Researcher: The target is subunit IIA of a PTS sugar transporter from Aerococcus, possibly just one domain of it. Where does our nanobody sit?

Modeller: On a surface of helices, strands and loops that mixes hydrophobic and charged side chains. Every structure and binding outcome here is computed, and none is measured.

Researcher: The target sequence is: MNPSFEGLVSYYPIESVKDRFTVYEKFEKVCQKHQIIDKDYRLSNEFLKREEAGDIEIAPGVVMPHWKDSKILESKIIISPLRPSLAKWNEEIDEVVLVIAVIIKENENETTLKQIISFIQALAKEDFINQLLNGEDFEK

The starting nanobody is: QVQLQESGGGLVQAGGSLRLSCAASGNIFGFLLMGWYRQAPGKEREFVAAILLESDTNYADSVKGRFTISRDNAKNTVYLQMNSLKPEDTAVYYCASGGGKYWGQGTQVTVSS

The two are predicted to dock like this:
């Protein structure tokens, strides 16, 4: 795995978290720092709005907040094991061990869209989720 | 909780068209990826088409230009328009959410020569 923020997928373990708001704020700040989003764009607020639209849990303890907007400058997948896990995410989701943020640029090219779609399809496999959680086998 | 139900399958001659529908019993607005898959007898299930959010689509090479996926979140429905059908398109067609959490029961499509 390549932990840099170059390319589509970045490994970003979070070592201390008190709530989901802190997780979303960390995503916002790292995306601003790496010019994935504009400095003034409040990505954390958009992830909270996404939770109101429906379920983000894709497997037990695995959530996939996602957002697409014209103010997103590059598409990005952020893979964040929580160490330790967060015992309660929101009213509907209890323990979360892994957060996978998917951020999508408007009018993204076909190659990148295929990569995003393939990644999401791979999440249906328990072995792949375990690899992401452990981080040992994930490569650029 | 969401339940997915496919419809619109049937028997059609080569060169014909069918439109599959996938009706959801719950809100699919929040699902990032919805897709169609198919499985012919004795073969593994294969990807056919996917729609990311409301408009970004991707297709297997074997169906590109012939099939069109769309979704109508207001109706909680995903569609697959299948044109210029070939005998090798014969399969059970499934709709599914991208993470594999929800799958439909499938609808049979049979294309005769």
């Amino acid at each position: 795995m390549n932990p840099s923020f170059e390319g589509l997928v970045s490994y970003y373990p979070i070592e201390s978290v008190k709530d989901r708001f802190t997780v979303y704020e960390k995503f916002e700040k790292v995306c601003q720092k790496h010019q994935i989003i504009d400095k003034d764009y409040r990505l954390s607020n958009e992830f909270l709005k996404r939770e109101e639209a429906g379920d983000i849990e894709i497997a037990p303890g695995v959530v996939m907040p996602h957002w697409k907007d014209s103010k997103i400058l590059e598409s990005k997948i952020i893979i964040s094991p929580l160490r330790p896990s967060l015992a309660k995410w929101n009213e509907e989701i209890d323990e979360v061990v892994l957060v996978i943020a998917v951020i999508i640029k408007e009018n993204e090219n076909e190659t990148t869209l295929k990569q995003i779609i393939s990644f999401i399809q791979a999440l249906a496999k328990e072995d792949f989720i375990n690899q992401l959680l452990n981080g040992e086998d994930f490569e650029k | 909780q969401v339940q997915l139900q496919e419809s619109g399958g049937g028997l059609v001659q080569a060169g014909g068209s069918l439109r599959l529908s996938c009706a959801a019993s719950g809100n699919i607005f929040g699902f990032l990826l919805m897709g169609w898959y198919r499985q012919a007898p004795g073969k593994e299930r294969e990807f056919v088409a996917a729609i990311l959010l409301e408009s970004d689509t991707n297709y297997a090479d074997s169906v590109k230009g012939r099939f069109t996926i769309s979704r109508d979140n207001a109706k909680n429905t995903v569609y697959l328009q299948m044109n210029s059908l070939k005998p090798e398109d014969t399969a059970v067609y499934y709709c599914a959410s991208g993470g594999g959490k929800y799958w439909g029961q499938g609808t049979q499509v049979t294309v005769s020569s």

Numbering runs sequentially along each chain, with no antibody scheme. Swaps are always in the binder, and the baseline is the best design so far.

The first candidate combines Phe29→Met, Ala50→Tyr and Asp56→Gly. Phe29 rests on target Ala53, Ala50 grazes target Ile117, and Asp56 forms a salt bridge with target Lys68 and touches its Leu113. Is tighter binding predicted?

Modeller: No, far weaker, and no reliable pose emerges. Tyrosine may crowd the interface while glycine gives up the salt bridge, but the effects cannot be separated.

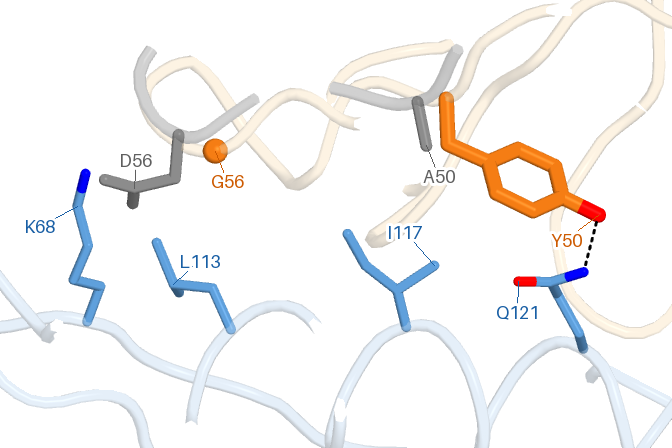
Ala50→Tyr and Asp56→Gly with target Lys68, Leu113, Ile117 and Gln121; old side chains are gray, new ones orange and target residues blue. In every panel, a dashed line is a polar contact in that particular model; only those that persist from model to model count as bonds in the text.

Researcher: The backbone of Gly30, in CDR1, hydrogen-bonds to target Arg50 and His66. After Gly30→Tyr, should the binder attach better?

Modeller: No, it is predicted to attach about as before. Both bonds survive and the ring meets target Ala53, apparently adding too little to matter. Gly30 stays.

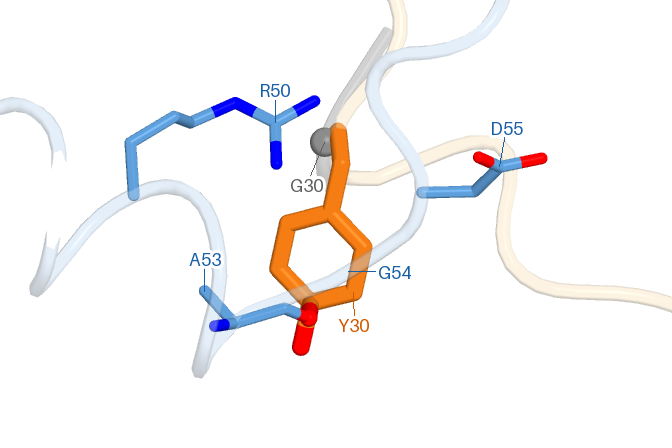
Gly30→Tyr with target Arg50, Ala53, Gly54 and Asp55.

Researcher: Leu32, in CDR1, lies against target Met64, His66, Val102 and Ile120, and Leu52, in CDR2, against target Ile104 and Ile116. How would you categorise Leu32→Gly with Leu52→Phe?

Modeller: Strongly affinity-reducing, by prediction. Gly32 makes only a backbone hydrogen bond to target His66, and Phe52 trades target Ile116 for His66. Despite gains elsewhere, binder Gly30 loses its hydrogen bonds and Lys101 its salt bridge. Removing the Leu32 side chain probably leaves a hydrophobic hollow empty.

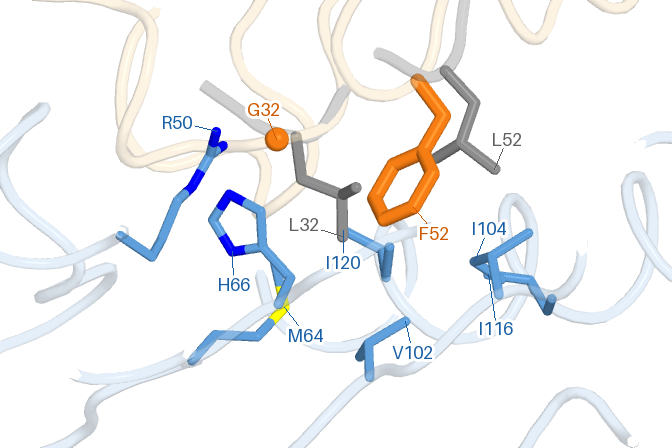
Leu32→Gly and Leu52→Phe with target Met64, His66, Val102, Ile104, Ile116 and Ile120.

Researcher: Consider Gly99→Ala in CDR3, where the glycine just brushes target Ile120, Leu123 and Ala124. Does it raise, lower or preserve binding?

Modeller: It raises predicted binding. The new methyl group settles against target Ile58, plausibly burying a little more hydrophobic surface, and alanine may also steady the loop. This becomes the baseline.

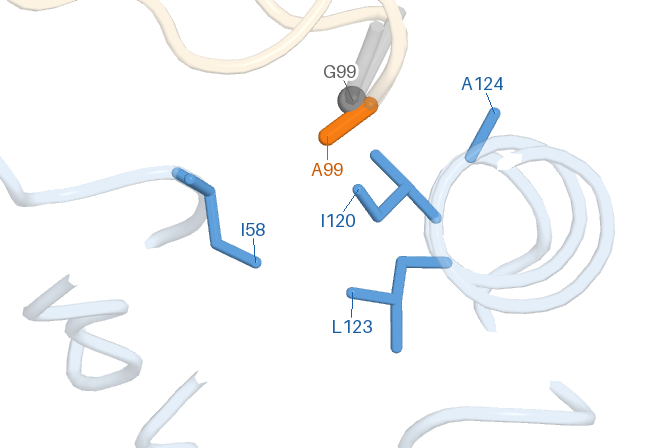
Gly99→Ala with target Ile58, Ile120, Leu123 and Ala124.

Researcher: Asn58, in CDR2, leans on target Lys114 and Ile117. Might Asn58→Val be expected to bind more poorly?

Modeller: No, binding should be similar. Valine touches the same residues, while binder Phe47 loses contact with target Gln121. The amide seems dispensable, but the swap is not kept.

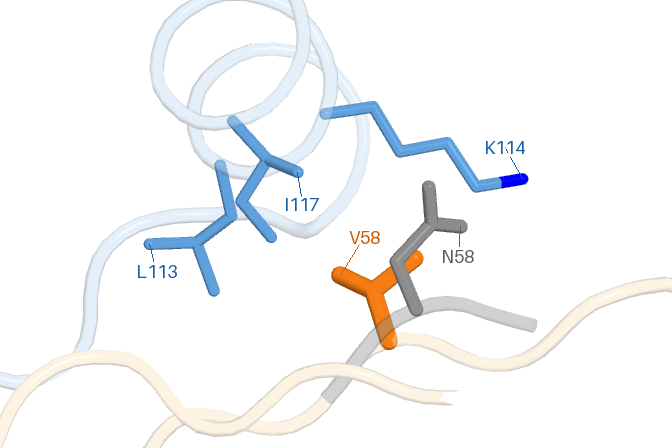
Asn58→Val with target Leu113, Lys114 and Ile117.

Researcher: Next come Phe31→Glu, Leu32→Tyr and Ala99→Ser. Phe31 skims target Arg50, Asp55 and His66, Leu32 occupies its hollow, and Ala99 touches target Ile58. Will the binder engage more strongly?

Modeller: No, much less strongly in the prediction. Glu31 finds no steady partner, Tyr32 reaches target Ile58 but leaves Val102, and Ser99 lets go of Ile58. All three add polar groups where the surface may prefer hydrocarbon, so no single swap takes the blame.

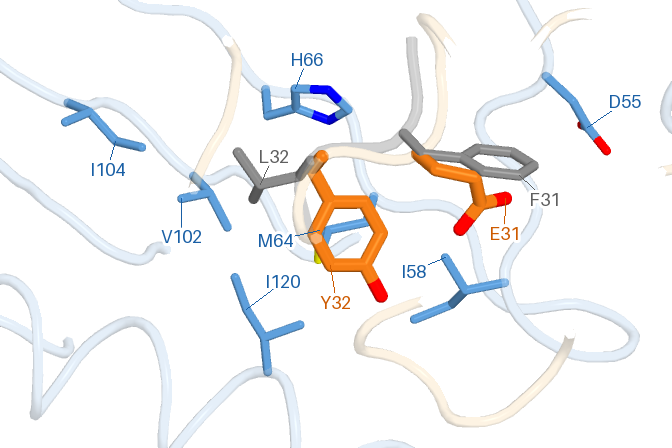
Phe31→Glu and Leu32→Tyr with target Asp55, Ile58, Met64, His66, Val102 and Ile120.

Researcher: Leu52 now contacts target Ile104, Ile116 and Ile117. Lys101, in CDR3, pairs with target Asp55, hydrogen-bonds to its Glu57 backbone and touches its Ile58. Do Leu52→Ile and Lys101→Arg bind more tightly than the baseline?

Modeller: No, predicted binding is far weaker, with no dependable pose. Both swaps preserve chemical character, so shape may be the problem: isoleucine branches nearer the backbone, and arginine has a broader tip.

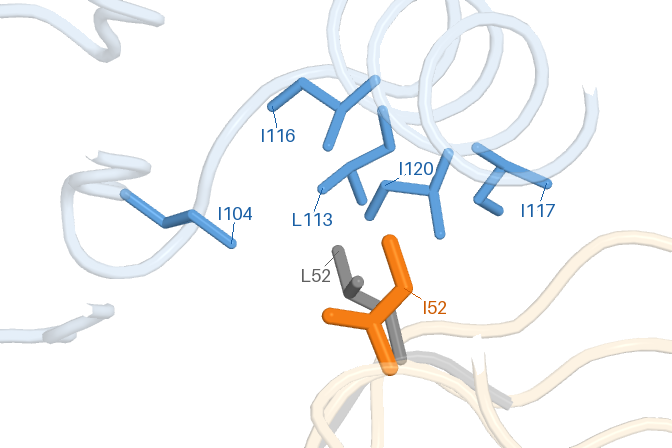
Leu52→Ile with target Ile104, Leu113, Ile116, Ile117 and Ile120.

Researcher: Phe31 lightly touches the target, Leu33 sits on its Ile117 and Ile120, and Gly100 grazes its Ala124. Do Phe31→Met, Leu33→Phe and Gly100→Thr improve attachment?

Modeller: No, the modelled binder attaches less well. Met31 and Thr100 stay marginal, Phe33 keeps only target Ile120, and binder Leu52 leaves target Ile104. The ring may fit the helix less snugly than leucine, though it is not tried alone.

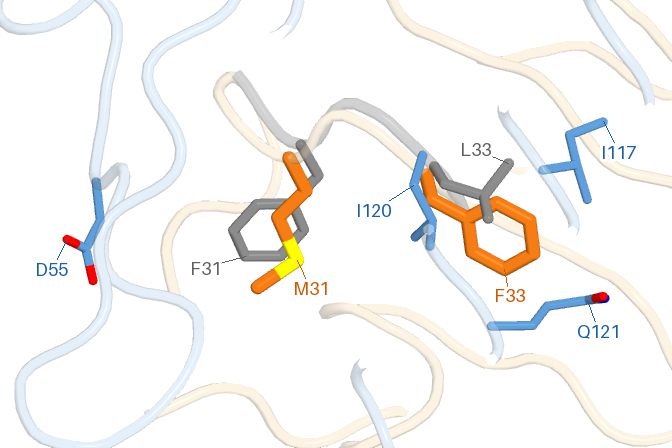
Phe31→Met and Leu33→Phe with target Asp55, Ile117, Ile120 and Gln121.

Researcher: Categorise Leu32→Asn, Leu52→Tyr and Asn58→Leu. The two leucines cover the target's hydrophobic patch, and Asn58 meets its Lys114 and Ile117.

Modeller: Predicted to be sharply affinity-reducing, with no trustworthy pose. Both leucines change in shape and polarity at once, which probably spoils the fit, and little can be inferred about Leu58.

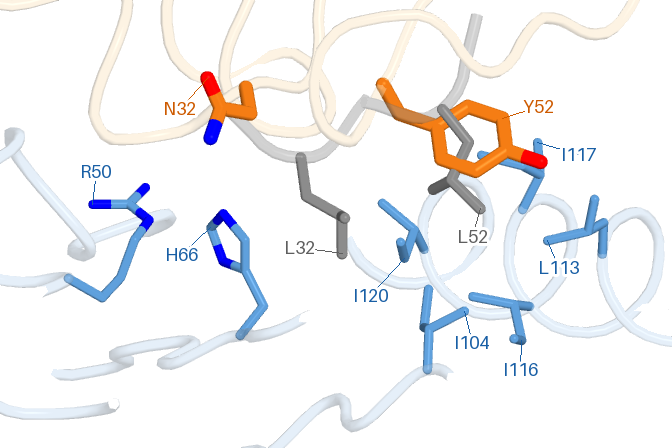
Leu32→Asn and Leu52→Tyr with target His66, Ile104, Ile116, Ile117 and Ile120.

Researcher: Consider Asp56→Thr, Asn58→Val and Gly100→Leu. Asp56 pairs with target Lys68, Asn58 touches target Lys114 and Ile117, and Gly100 hardly reaches target Ala124. Is binding raised, lowered or preserved?

Modeller: Raised, according to the prediction, and all three enter the baseline. Thr56 replaces the salt bridge with a hydrogen bond to target Lys68 and still touches Leu113. Val58 meets target Leu113 and Lys114, and Leu100 lies across target Ile120 and Gln121. Val58 alone was neutral, so the added hydrophobic cover from Leu100 is a plausible explanation, but Thr56 or the combination could matter too.

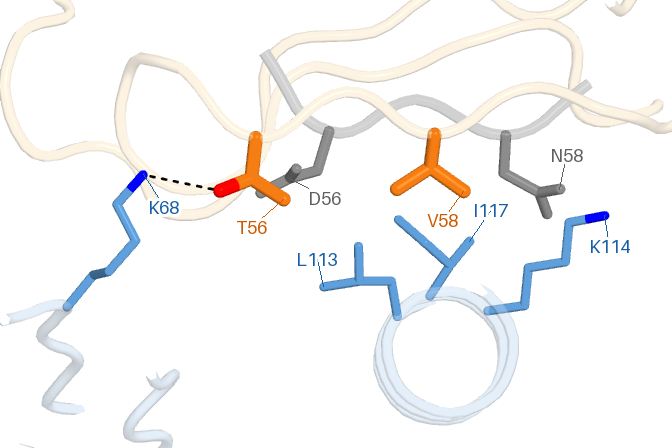
Asp56→Thr and Asn58→Val with target Lys68, Leu113, Lys114 and Ile117.

Researcher: Leu32 still fills its hollow, the Tyr59 backbone hydrogen-bonds to target Lys114, and Lys101 pairs with target Asp55. Might Leu32→Asn, Tyr59→Glu and Lys101→Glu bind more poorly?

Modeller: Yes, far poorer binding is expected, and the pose shifts. Asn32 touches only target Ile58, Glu59 skims target Leu113, and Glu101 has no stable contact. Losing the leucine and placing a negative charge near target Asp55 and Glu57 could both contribute.

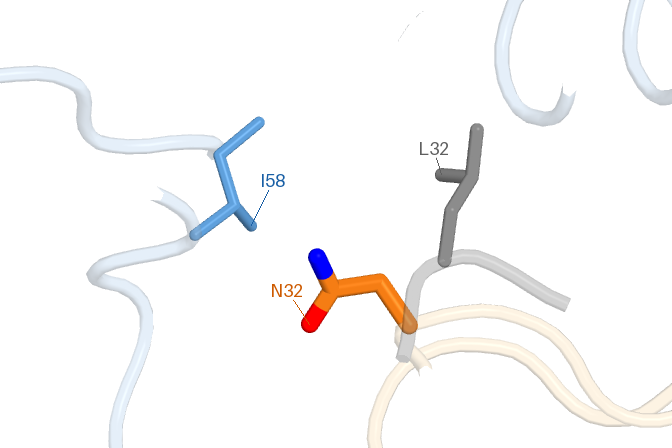
Leu32→Asn with target Ile58, the old binder laid onto the new pose.

Researcher: Take Leu32→Gln alone. Besides its hydrophobic contacts, Leu32 now makes a backbone hydrogen bond to target His66. Will glutamine engage the target more strongly?

Modeller: No, far less strongly by prediction, and the complex has no convincing pose. This isolates position 32. Glutamine is close to leucine in size, but burying its amide is probably costly. Together with the glycine, tyrosine and asparagine candidates, it suggests the hollow needs a well-fitting nonpolar side chain.

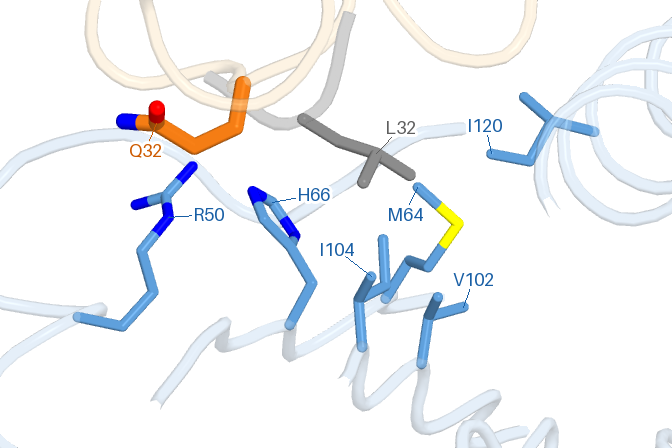
Leu32→Gln with target Met64, His66, Val102, Ile104 and Ile120.

Researcher: Phe31 grazes target Arg50 and His66. Leu53, in CDR2, contacts target His66, Trp67, Lys68 and Ile104, with a backbone hydrogen bond to Lys68. Do Phe31→Ser and Leu53→Ala bind more tightly?

Modeller: Yes, tighter binding is predicted, and both join the baseline. Ser31 remains peripheral, and binder Ala53 keeps the hydrogen bond and packing with target Lys68 alone. Binder Leu52 regains target Ile116 in place of Ile117, and binder Lys64 no longer sits close to the like charge of target Lys114. Smaller side chains may let the loops settle, though the contacts don't clearly explain the gain.

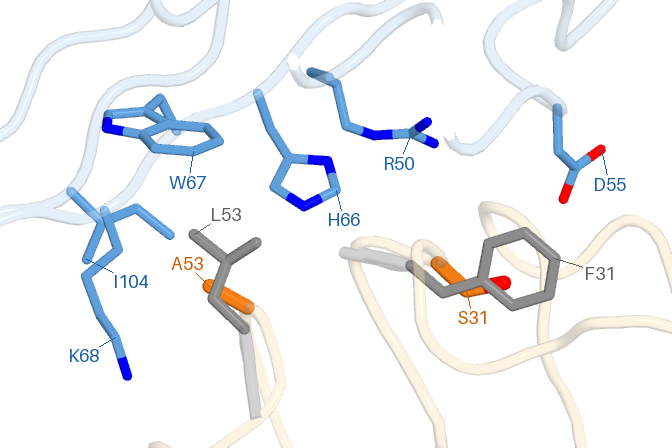
Phe31→Ser and Leu53→Ala with target Arg50, Asp55, His66, Trp67, Lys68 and Ile104.

Researcher: Binder Ala53 holds target Lys68, and Leu100 covers target Ile120 and Gln121. After Ala53→Pro and Leu100→Phe, is attachment better?

Modeller: No, it is predicted to be much worse. Pro53 merely brushes target His66, and Phe100 keeps only target Gln121. Proline lacks a backbone NH and restricts the loop, which may explain the lost bond to Lys68, while the ring may fit Ile120 poorly.

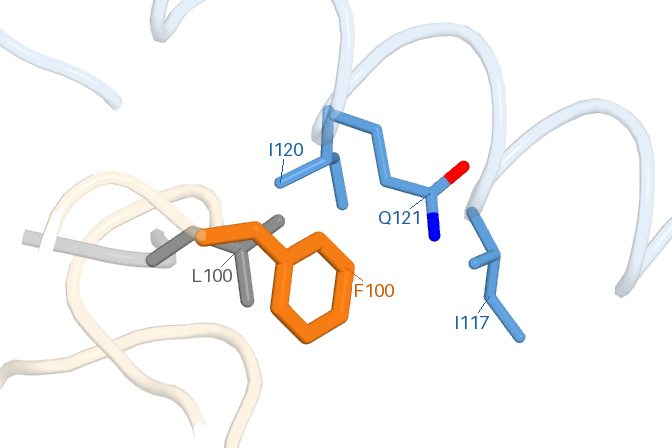
Leu100→Phe with target Ile117, Ile120 and Gln121.

Researcher: Categorise Glu54→Gly, Thr57→Leu and Lys101→Arg. Glu54 skims target His66, Thr57 has no steady contact, and Lys101 now only grazes target Glu57 and Ile58.

Modeller: Affinity-neutral in the prediction, so the baseline stands. Gly54 and Leu57 make no lasting contact. Arg101 hydrogen-bonds to the target's Glu57 backbone and touches its Ile58, perhaps offsetting the bond lost between binder Ala53 and target Lys68. Arginine being tolerated points toward Leu52→Ile as the earlier problem, although the baseline has since changed.

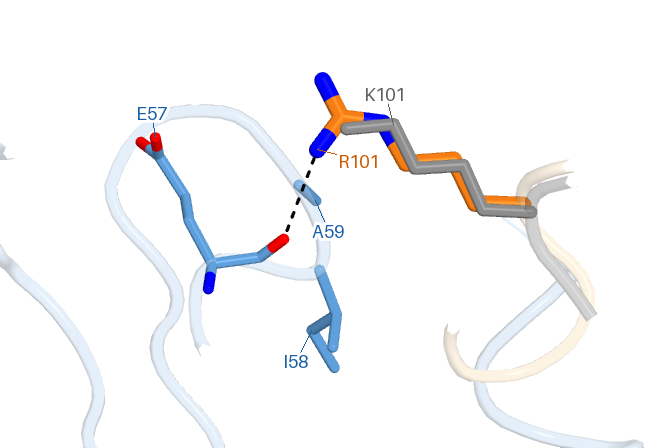
Lys101→Arg with target Glu57, Ile58 and Ala59.

Researcher: Consider Leu52→Phe with Glu54→Asp. Leu52 sits on target Ile104 and Ile116, and Glu54 is at the edge of target His66. What happens to binding?

Modeller: The prediction lowers it. Phe52 keeps target Ile104 and reaches Leu113 and Ile117, but loses Ile116. Asp54 gains a salt bridge with target Lys68, yet approaches the like charge of target Glu106. Binder Leu33 loses both its isoleucine contacts, so the ring may be pushing neighbouring side chains off the helix.

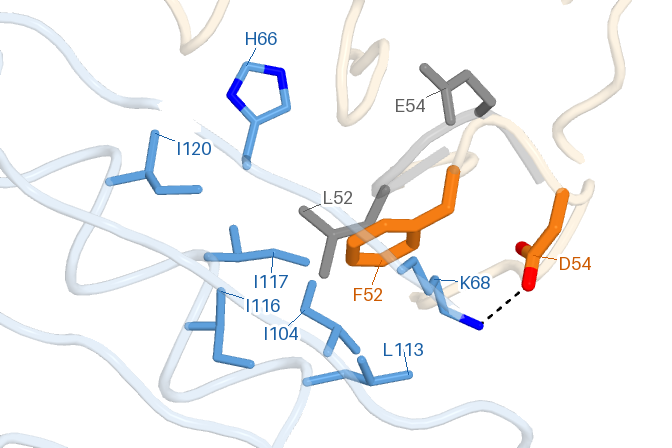
Leu52→Phe and Glu54→Asp with target His66, Lys68, Ile104, Leu113, Ile116 and Ile117.

Researcher: Leu52 rests on target Ile104 and Ile116, and Leu100 on target Ile120 and Gln121. Might Leu52→Gln with Leu100→Met bind more poorly?

Modeller: Yes, much poorer binding is expected, with no credible pose. An amide among isoleucines is the likelier cause. Every candidate replacing Leu52 fares worse, though always alongside other swaps.

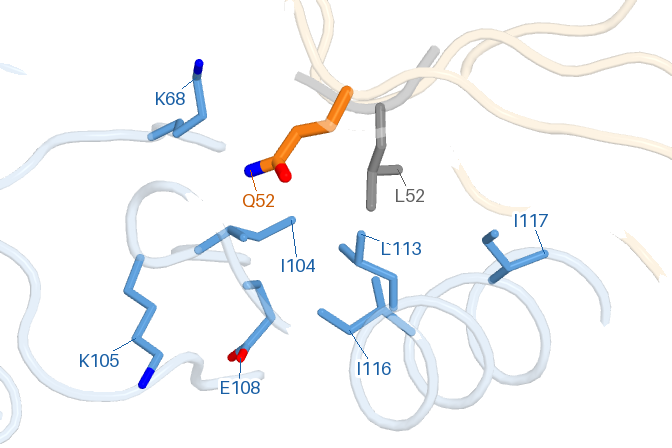
Leu52→Gln with target Ile104, Leu113, Ile116 and Ile117.

Researcher: Which design is best overall?

Modeller: The one carrying Phe31→Ser, Leu53→Ala, Asp56→Thr, Asn58→Val, Gly99→Ala and Gly100→Leu. It is predicted to bind far better than the start, with a confidently modelled interface.

Its sequence is: QVQLQESGGGLVQAGGSLRLSCAASGNIFGSLLMGWYRQAPGKEREFVAAILAESTTVYADSVKGRFTISRDNAKNTVYLQMNSLKPEDTAVYYCASGALKYWGQGTQVTVSS

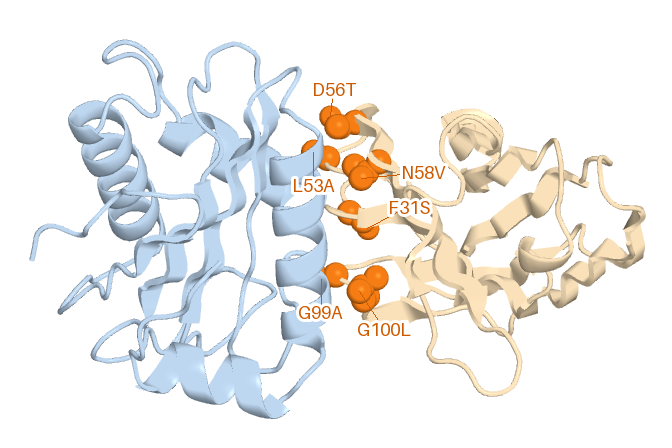
The final complex, with the target pale blue, the binder pale orange and side chains that differ from the start as orange spheres.

Researcher: So what does this target want from a binder?

Modeller: The predictions favor a closely fitted aliphatic centre. Binder Leu32 fills the hollow of target Met64, His66, Val102 and Ile120, and has the clearest support. Leu52 covers target Ile104 and Ile116, while Leu33 covers target Ile117 and Ile120. In CDR3, small Ala99 suits target Ile58, and Leu100 extends the packing to target Ile120 and Gln121.

Around that centre, they favor small or medium side chains and polar partners. Binder Ala53, Ser55 and Thr56 hydrogen-bond to target Lys68, Val58 rests on the helix, and Ser31 stays peripheral. In the framework, Tyr37 hydrogen-bonds to target Gln121, while Asp61 and Lys64 pair with target Lys114 and Glu110, respectively.

Above all, avoid losing Leu32 or making it polar. With less certainty, since the swaps come in groups, avoid replacing Leu52, aromatic rings at binder positions 33 and 100, proline at 53 and a negative charge at 101.